A proline sits at the start of a helix on our target, a stress responsive alpha-beta barrel domain protein from Bacillota, and its ring is the landmark of the site addressed by this 68-residue minibinder. Every structure and binding outcome here was predicted by computer, and none was measured.

The target sequence: MIQHIVMFKFKESANGKTKAENLREAKEKMMALKDQIPEIQEMEVHFAAEGAAPTNYDYILVSKFNNMEELAIYQKHPAHVAFGKFVTELREPDGRACMDYVL

The starting binder: GQVLNEEEFKEFKEDFEEFWEEYRDELKKNGFTKKDFYEIFKYFYYDYKESESKKEFLEMVIKYSNEV

Predicted starting complex, target first:
Amino acid sequence: MIQHIVMFKFKESANGKTKAENLREAKEKMMALKDQIPEIQEMEVHFAAEGAAPTNYDYILVSKFNNMEELAIYQKHPAHVAFGKFVTELREPDGRACMDYVL
Amino acid sequence: GQVLNEEEFKEFKEDFEEFWEEYRDELKKNGFTKKDFYEIFKYFYYDYKESESKKEFLEMVIKYSNEV
Repeated sequence: MIQHIVMFKFKESANGKTKAENLREAKEKMMALKDQIPEIQEMEVHFAAEGAAPTNYDYILVSKFNNMEELAIYQKHPAHVAFGKFVTELREPDGRACMDYVL
Repeated sequence: GQVLNEEEFKEFKEDFEEFWEEYRDELKKNGFTKKDFYEIFKYFYYDYKESESKKEFLEMVIKYSNEV
């Protein structure tokens, strides 16, 4: 199986909303993809702990796919691409890290 | 996604086929099927019409597909 990990650093505000509001909206929209994209085997979204270093990432996606082919199907899915546009507006330009590893 | 009237939908279909015909090799190399790209092009059709070029639009779609 493939573990797909993505972390974001969010702007302090975007789209007229605070970081906290944007984090909650992003999580809601991300979790809704699980119902639309059957290739997603597992998906969790978590926020930075209260008191974490302020320079740390704010948002983590922890997701699981059967293989790299199914991960690619997920990434090219229209709903995922639409979410990609949405979250790009919320994160810092340099505020993305990603790792894929075998389980 | 955008809701298109009948005239807009005819224009959209023509624009999609032209774009696919020109960029299909690059789209396939980046892992897009025609079916998935059709739905993406439909969702982002107004973004496409406001883009400076087909290449700029393609780069945007690839960027968003790799974001998450």

In the starting model, the binder's second helix lay against that proline, Pro78, and against target Val81, Ala82 and Lys85. Its third helix and tail reached target Thr88, Arg91 and Arg96. Each change below refers to the binder.

The first trial combined I40M, Y64L and E67V, and predicted binding was far weaker. Binder Ile40 had rested on target Pro78 and Val81, binder Tyr64 on the same target helix, and binder Glu67 had formed a salt bridge with target Arg91. The variant could not be placed reliably, so the cause remained unclear.

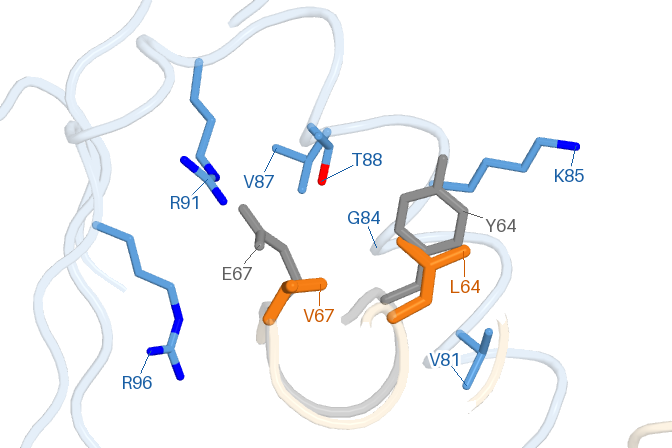
E67V and Y64L near target Val81, Thr88 and Arg91, with old side chains gray, new ones orange and target residues blue. The close-ups each come from a single predicted structure, whose polar contacts are dashed; the description keeps to bonds found in a majority of the models.

With V68N, at the binder's tip, predicted affinity fell. Valine had nestled among target Phe8, Met30, His80 and Phe83. Asparagine stayed there and made hydrogen bonds to target Tyr74 and His80, but these probably did not repay the cost of burying an amide in a greasy pocket.

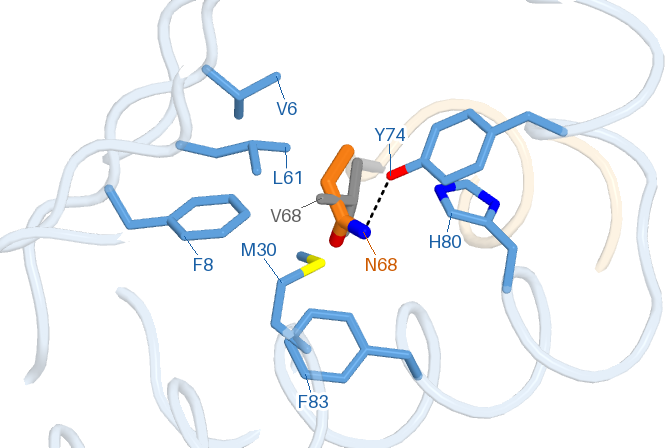
V68N among target Phe8, Met30, Tyr74, His80 and Phe83.

G31N, N66M and E67D together were predicted to impair binding. Contacts at binder positions 31 and 66 stayed the same. The shorter Asp67 formed salt bridges with target Arg91 and Arg96 but gave up glutamate's packing against Gly84 and Val87, which may have been a poor exchange.

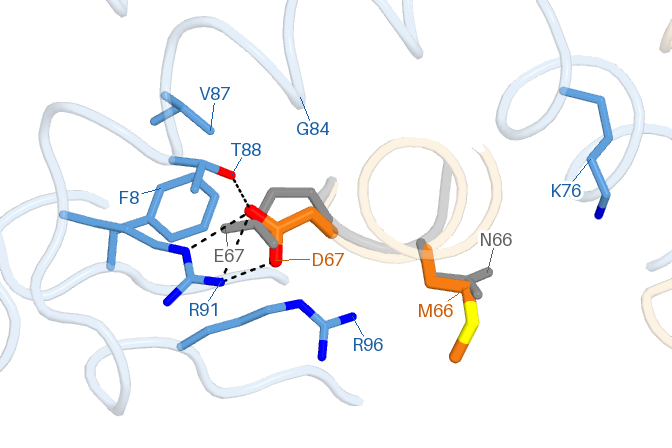
E67D and N66M near target Val87, Arg91 and Arg96.

Next came F32R, N66D and E67V, and predicted binding was weaker. Binder Arg32 added a hydrogen bond to the backbone of target Lys76, and position 66 kept its backbone bond to target Arg96. Valine at 67 lost the salt bridge to target Arg91, one plausible contributor.

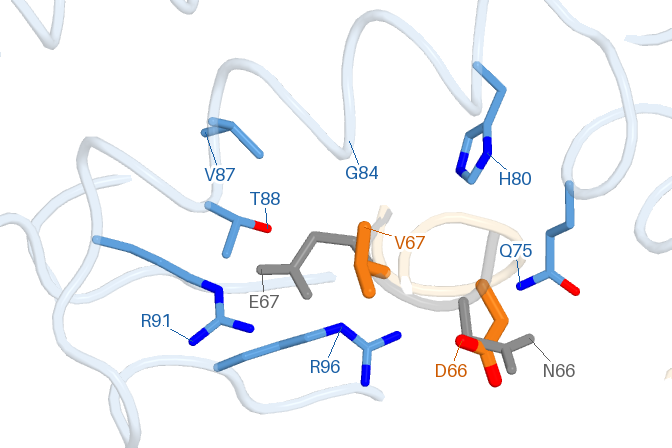
E67V and N66D near target Gly84, Arg91 and Arg96.

With F32Y, I40F and E67P, predicted affinity fell sharply, and no dependable pose emerged. Proline cannot donate a backbone hydrogen bond or replace glutamate's charge, and a ring at binder position 40 might have crowded target Pro78, but both ideas remained conjecture.

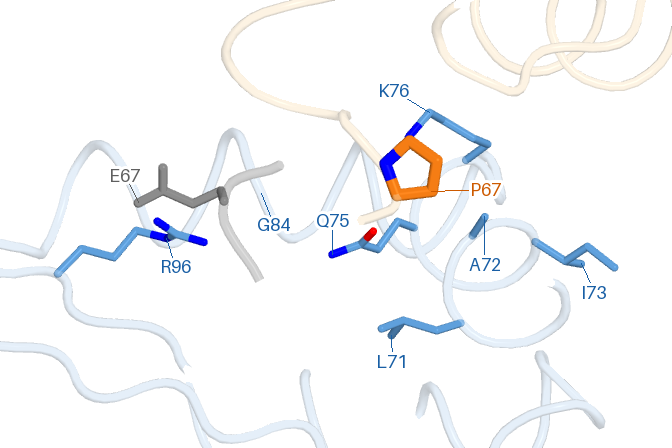
E67P, with the variant overlaid on the earlier pose, shown with target Gln75, Lys76 and Arg96.

Y43M, in the second helix, was predicted to improve binding. Tyrosine had touched target Ala82, whereas methionine reached Pro78 as well. Elsewhere, binder Asp36 settled against that proline, and binder Ser65 gained a hydrogen bond to target Lys76. The flexible, nonpolar chain probably let the surfaces fit more closely. This variant replaced the starting design as the running best.

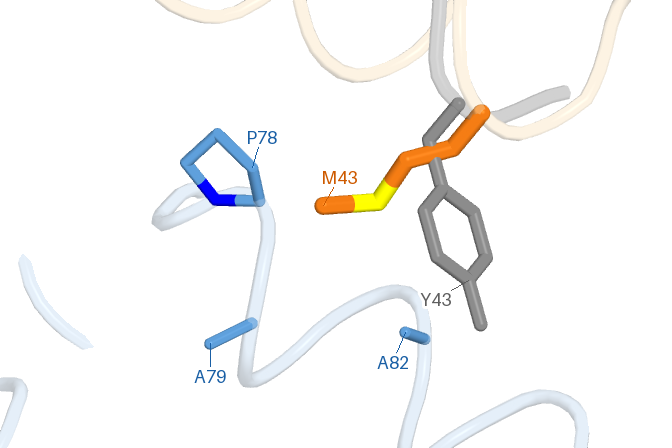
Y43M beside target Pro78, Ala79 and Ala82.

G31D, I40W and V68K made predicted binding far weaker. Binder Gly31 had only grazed the target, but Ile40 and Val68 had occupied largely nonpolar surfaces, where a bulky tryptophan or a charged lysine might fit poorly. The new placement was too uncertain to tell.

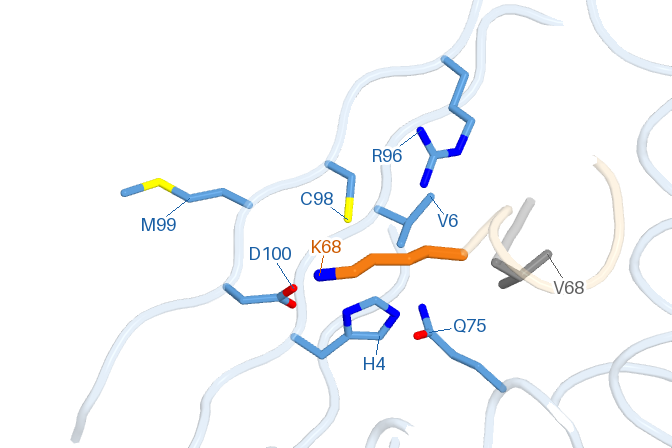
V68K, with the variant overlaid on the earlier pose, shown with target His4, Val6 and Arg96.

Under E59D, Y64L and N66G, all in the third helix, predicted affinity fell steeply. Position 59 made no lasting contact either way. Leucine reached target Val81 but lost tyrosine's contacts with Gly84 and Thr88. Glycine kept the backbone bond to target Arg96, though it may have loosened the binder's helix.

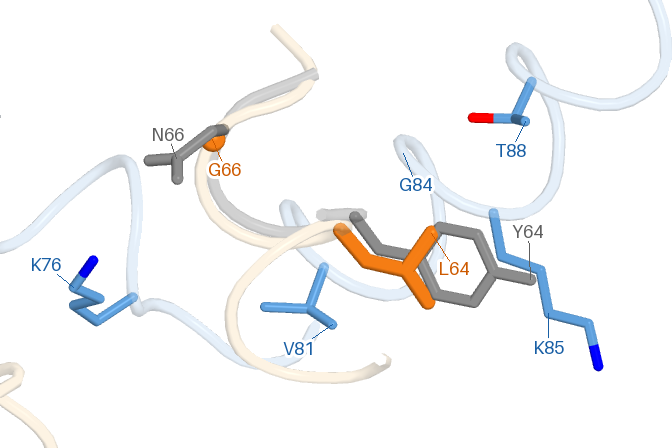
Y64L and N66G near target Val81, Gly84, Lys85 and Thr88.

S65G alone was predicted to impair binding. Serine's hydrogen bond to target Lys76 disappeared, and glycine merely brushed target Gln75, His80 and Val81. Both the missing hydroxyl and the more flexible backbone could have contributed.

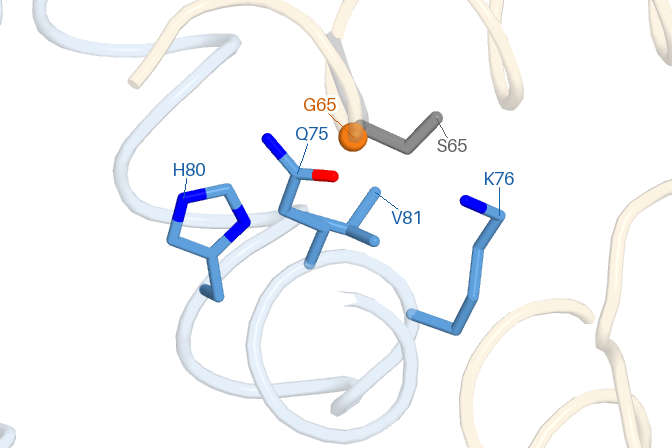
S65G beside target Gln75, Lys76, His80 and Val81.

When Y64L was tried by itself, predicted binding was weaker. Leucine again traded target Gly84 and Thr88 for Val81 while keeping Lys85, and binder Phe44 lost touch with target Ala82. In this setting, the broad ring seemed to cover the target helix better.

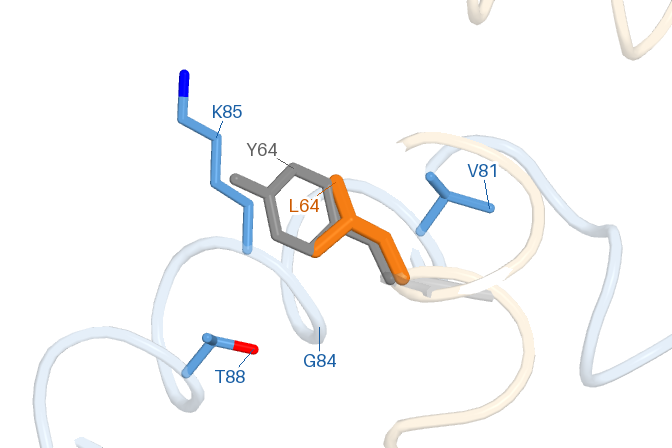
Y64L against target Val81, Gly84, Lys85 and Thr88.

With S65Q, predicted affinity fell a long way. Glutamine leaned on target Gln75 and Lys76 without serine's hydrogen bond, and binder Asn30, Asp36 and Ile40 all lost contacts. Taken with the glycine result, this suggested that position 65 needed a polar group on a short side chain.

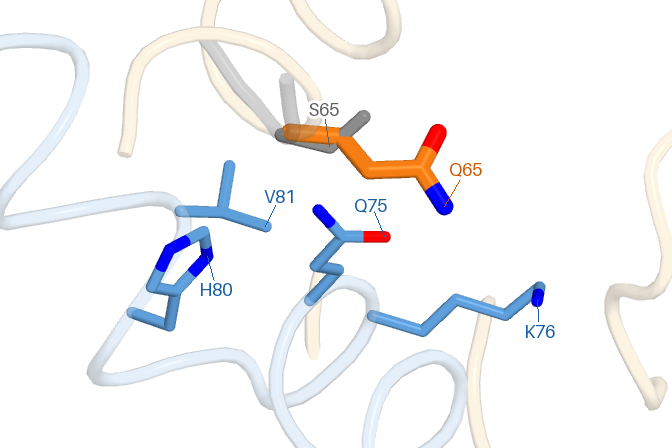
S65Q beside target Gln75, Lys76 and His80.

F32R on its own, in the loop before the second helix, was predicted to impair binding greatly. Arginine kept phenylalanine's contact with target Lys76 and bonded to its backbone. However, binder Ser65 lost its bond to that lysine, and binder Asp36 and Glu39 came away from target Pro78. A positive charge beside a lysine may have unsettled the whole patch.

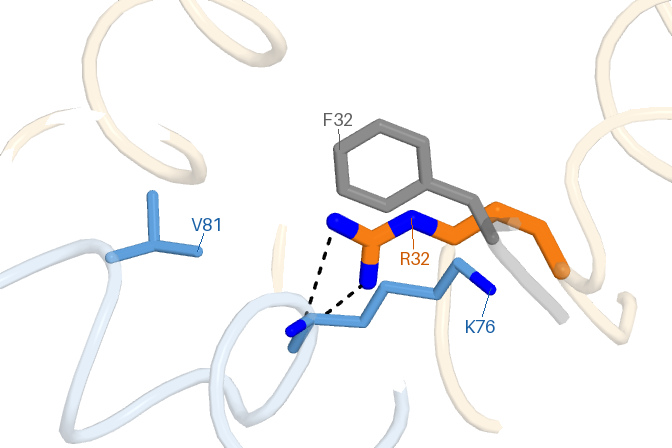
F32R with target Lys76 and Val81.

Then came D36F, in the second helix, and predicted affinity rose. Aspartate had touched only target Pro78, while phenylalanine spread across Ile73, Lys76, His77 and Pro78. An aromatic ring likely suited this carbon-rich surface better than a carboxylate, which prefers water. The running best now carried Y43M and D36F.

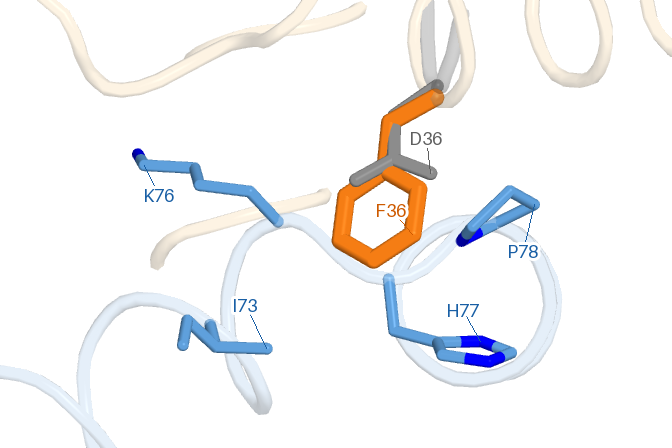
D36F against target Ile73, Lys76, His77 and Pro78.

With N30E, Y64L and V68N, predicted binding was stronger, and all three joined the running best. Binder Glu30, in the first helix, kept its backbone bond to target Lys76 and added a salt bridge. Binder Leu64 rested on target Val81 and Lys85. This time Asn68 left the pocket, lying on target Gly84 and Val87 and hydrogen bonding to Thr88 and Arg91. Binder Glu67 exchanged its salt bridge with that arginine for a backbone bond.

Notice that Y64L and V68N had each lowered predicted affinity alone, in earlier designs. The new charge pair may have outweighed their costs, or the rearranged tail may have removed them. No variant separated these possibilities.

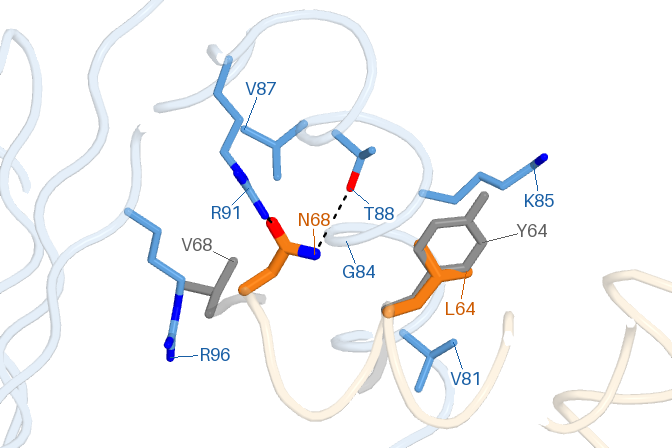
V68N and Y64L near target Val81, Val87, Thr88 and Arg91.

K63R, N66K and N68V were together predicted to impair binding. Position 63 had no stable contact before or after. Valine returned to the pocket by target Phe8, giving up asparagine's bonds to Thr88 and Arg91. Binder positions 30 and 66 lost hydrogen bonds to target Lys76, and refilling the pocket apparently did not compensate.

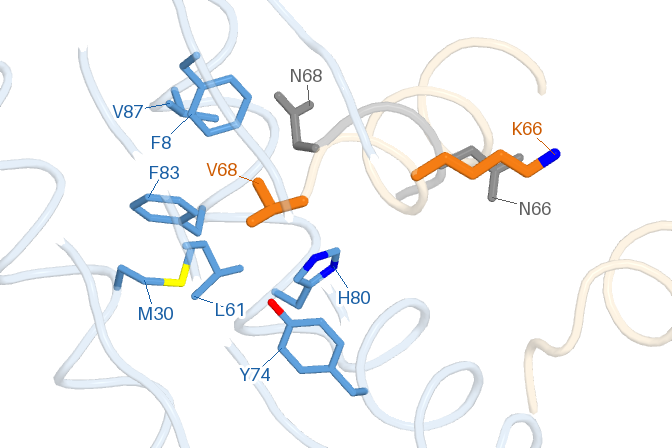
N68V and N66K with target Phe8, Met30, His80 and Phe83.

After F44Y, L64N and E67W, predicted binding was much weaker. Binder Phe44 and Leu64 had covered target Val81 and Lys85, and binder Glu67 had made backbone bonds to target Arg91 and Arg96. Adding polarity over the valine could have been costly, but there was no trustworthy pose to examine.

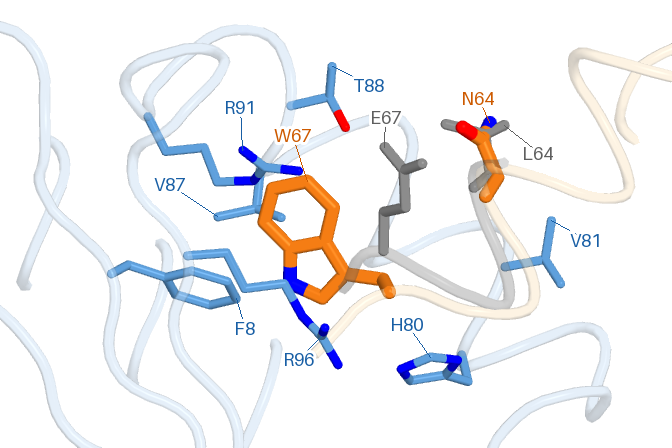
L64N and E67W, with the variant overlaid on the earlier pose, shown with target Val81, Arg91 and Arg96.

The overall best therefore carried N30E, D36F, Y43M, Y64L and V68N. Its predicted binding was far stronger than the starting design's, and its interface was modelled with confidence.

Its sequence: GQVLNEEEFKEFKEDFEEFWEEYRDELKKEGFTKKFFYEIFKMFYYDYKESESKKEFLEMVIKLSNEN

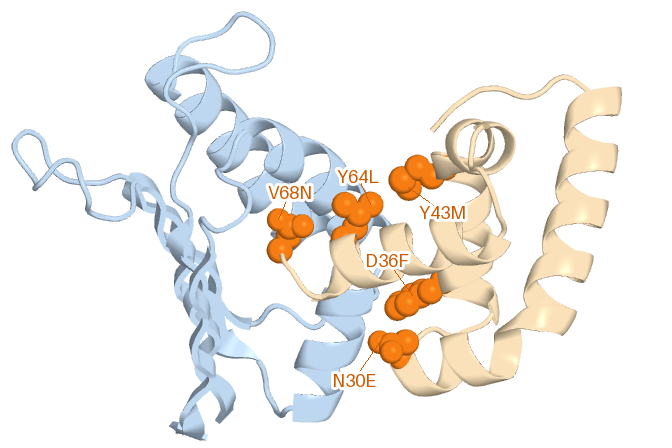
The final complex, with the target pale blue, the binder pale orange and side chains that differ from the start as orange spheres.

So what did this target want from a binder? The predictions favored nonpolar cover around target Pro78, most clearly an aromatic ring at binder position 36 and a flexible methionine at 43. Binder Ile40, Phe44 and Leu64 extended that cover over target Val81, while binder Asp47 paired with target Lys85. Around target Lys76, they favored the binder's Phe32 and small, polar Ser65, with an acidic residue at 30 supported only in combination. The tail either placed valine in the target's Phe8 pocket or, in the best design, offered asparagine to target Thr88 and Arg91.

The predictions disfavored arginine at binder position 32, glycine or glutamine at 65, and an amide buried in the pocket. Every variant that replaced binder Ile40 or Glu67 also had weaker predicted binding, though neither was changed alone. Above all, they favored side chains that preserved their neighbors' contacts, since a new hydrogen bond did not by itself ensure higher predicted affinity.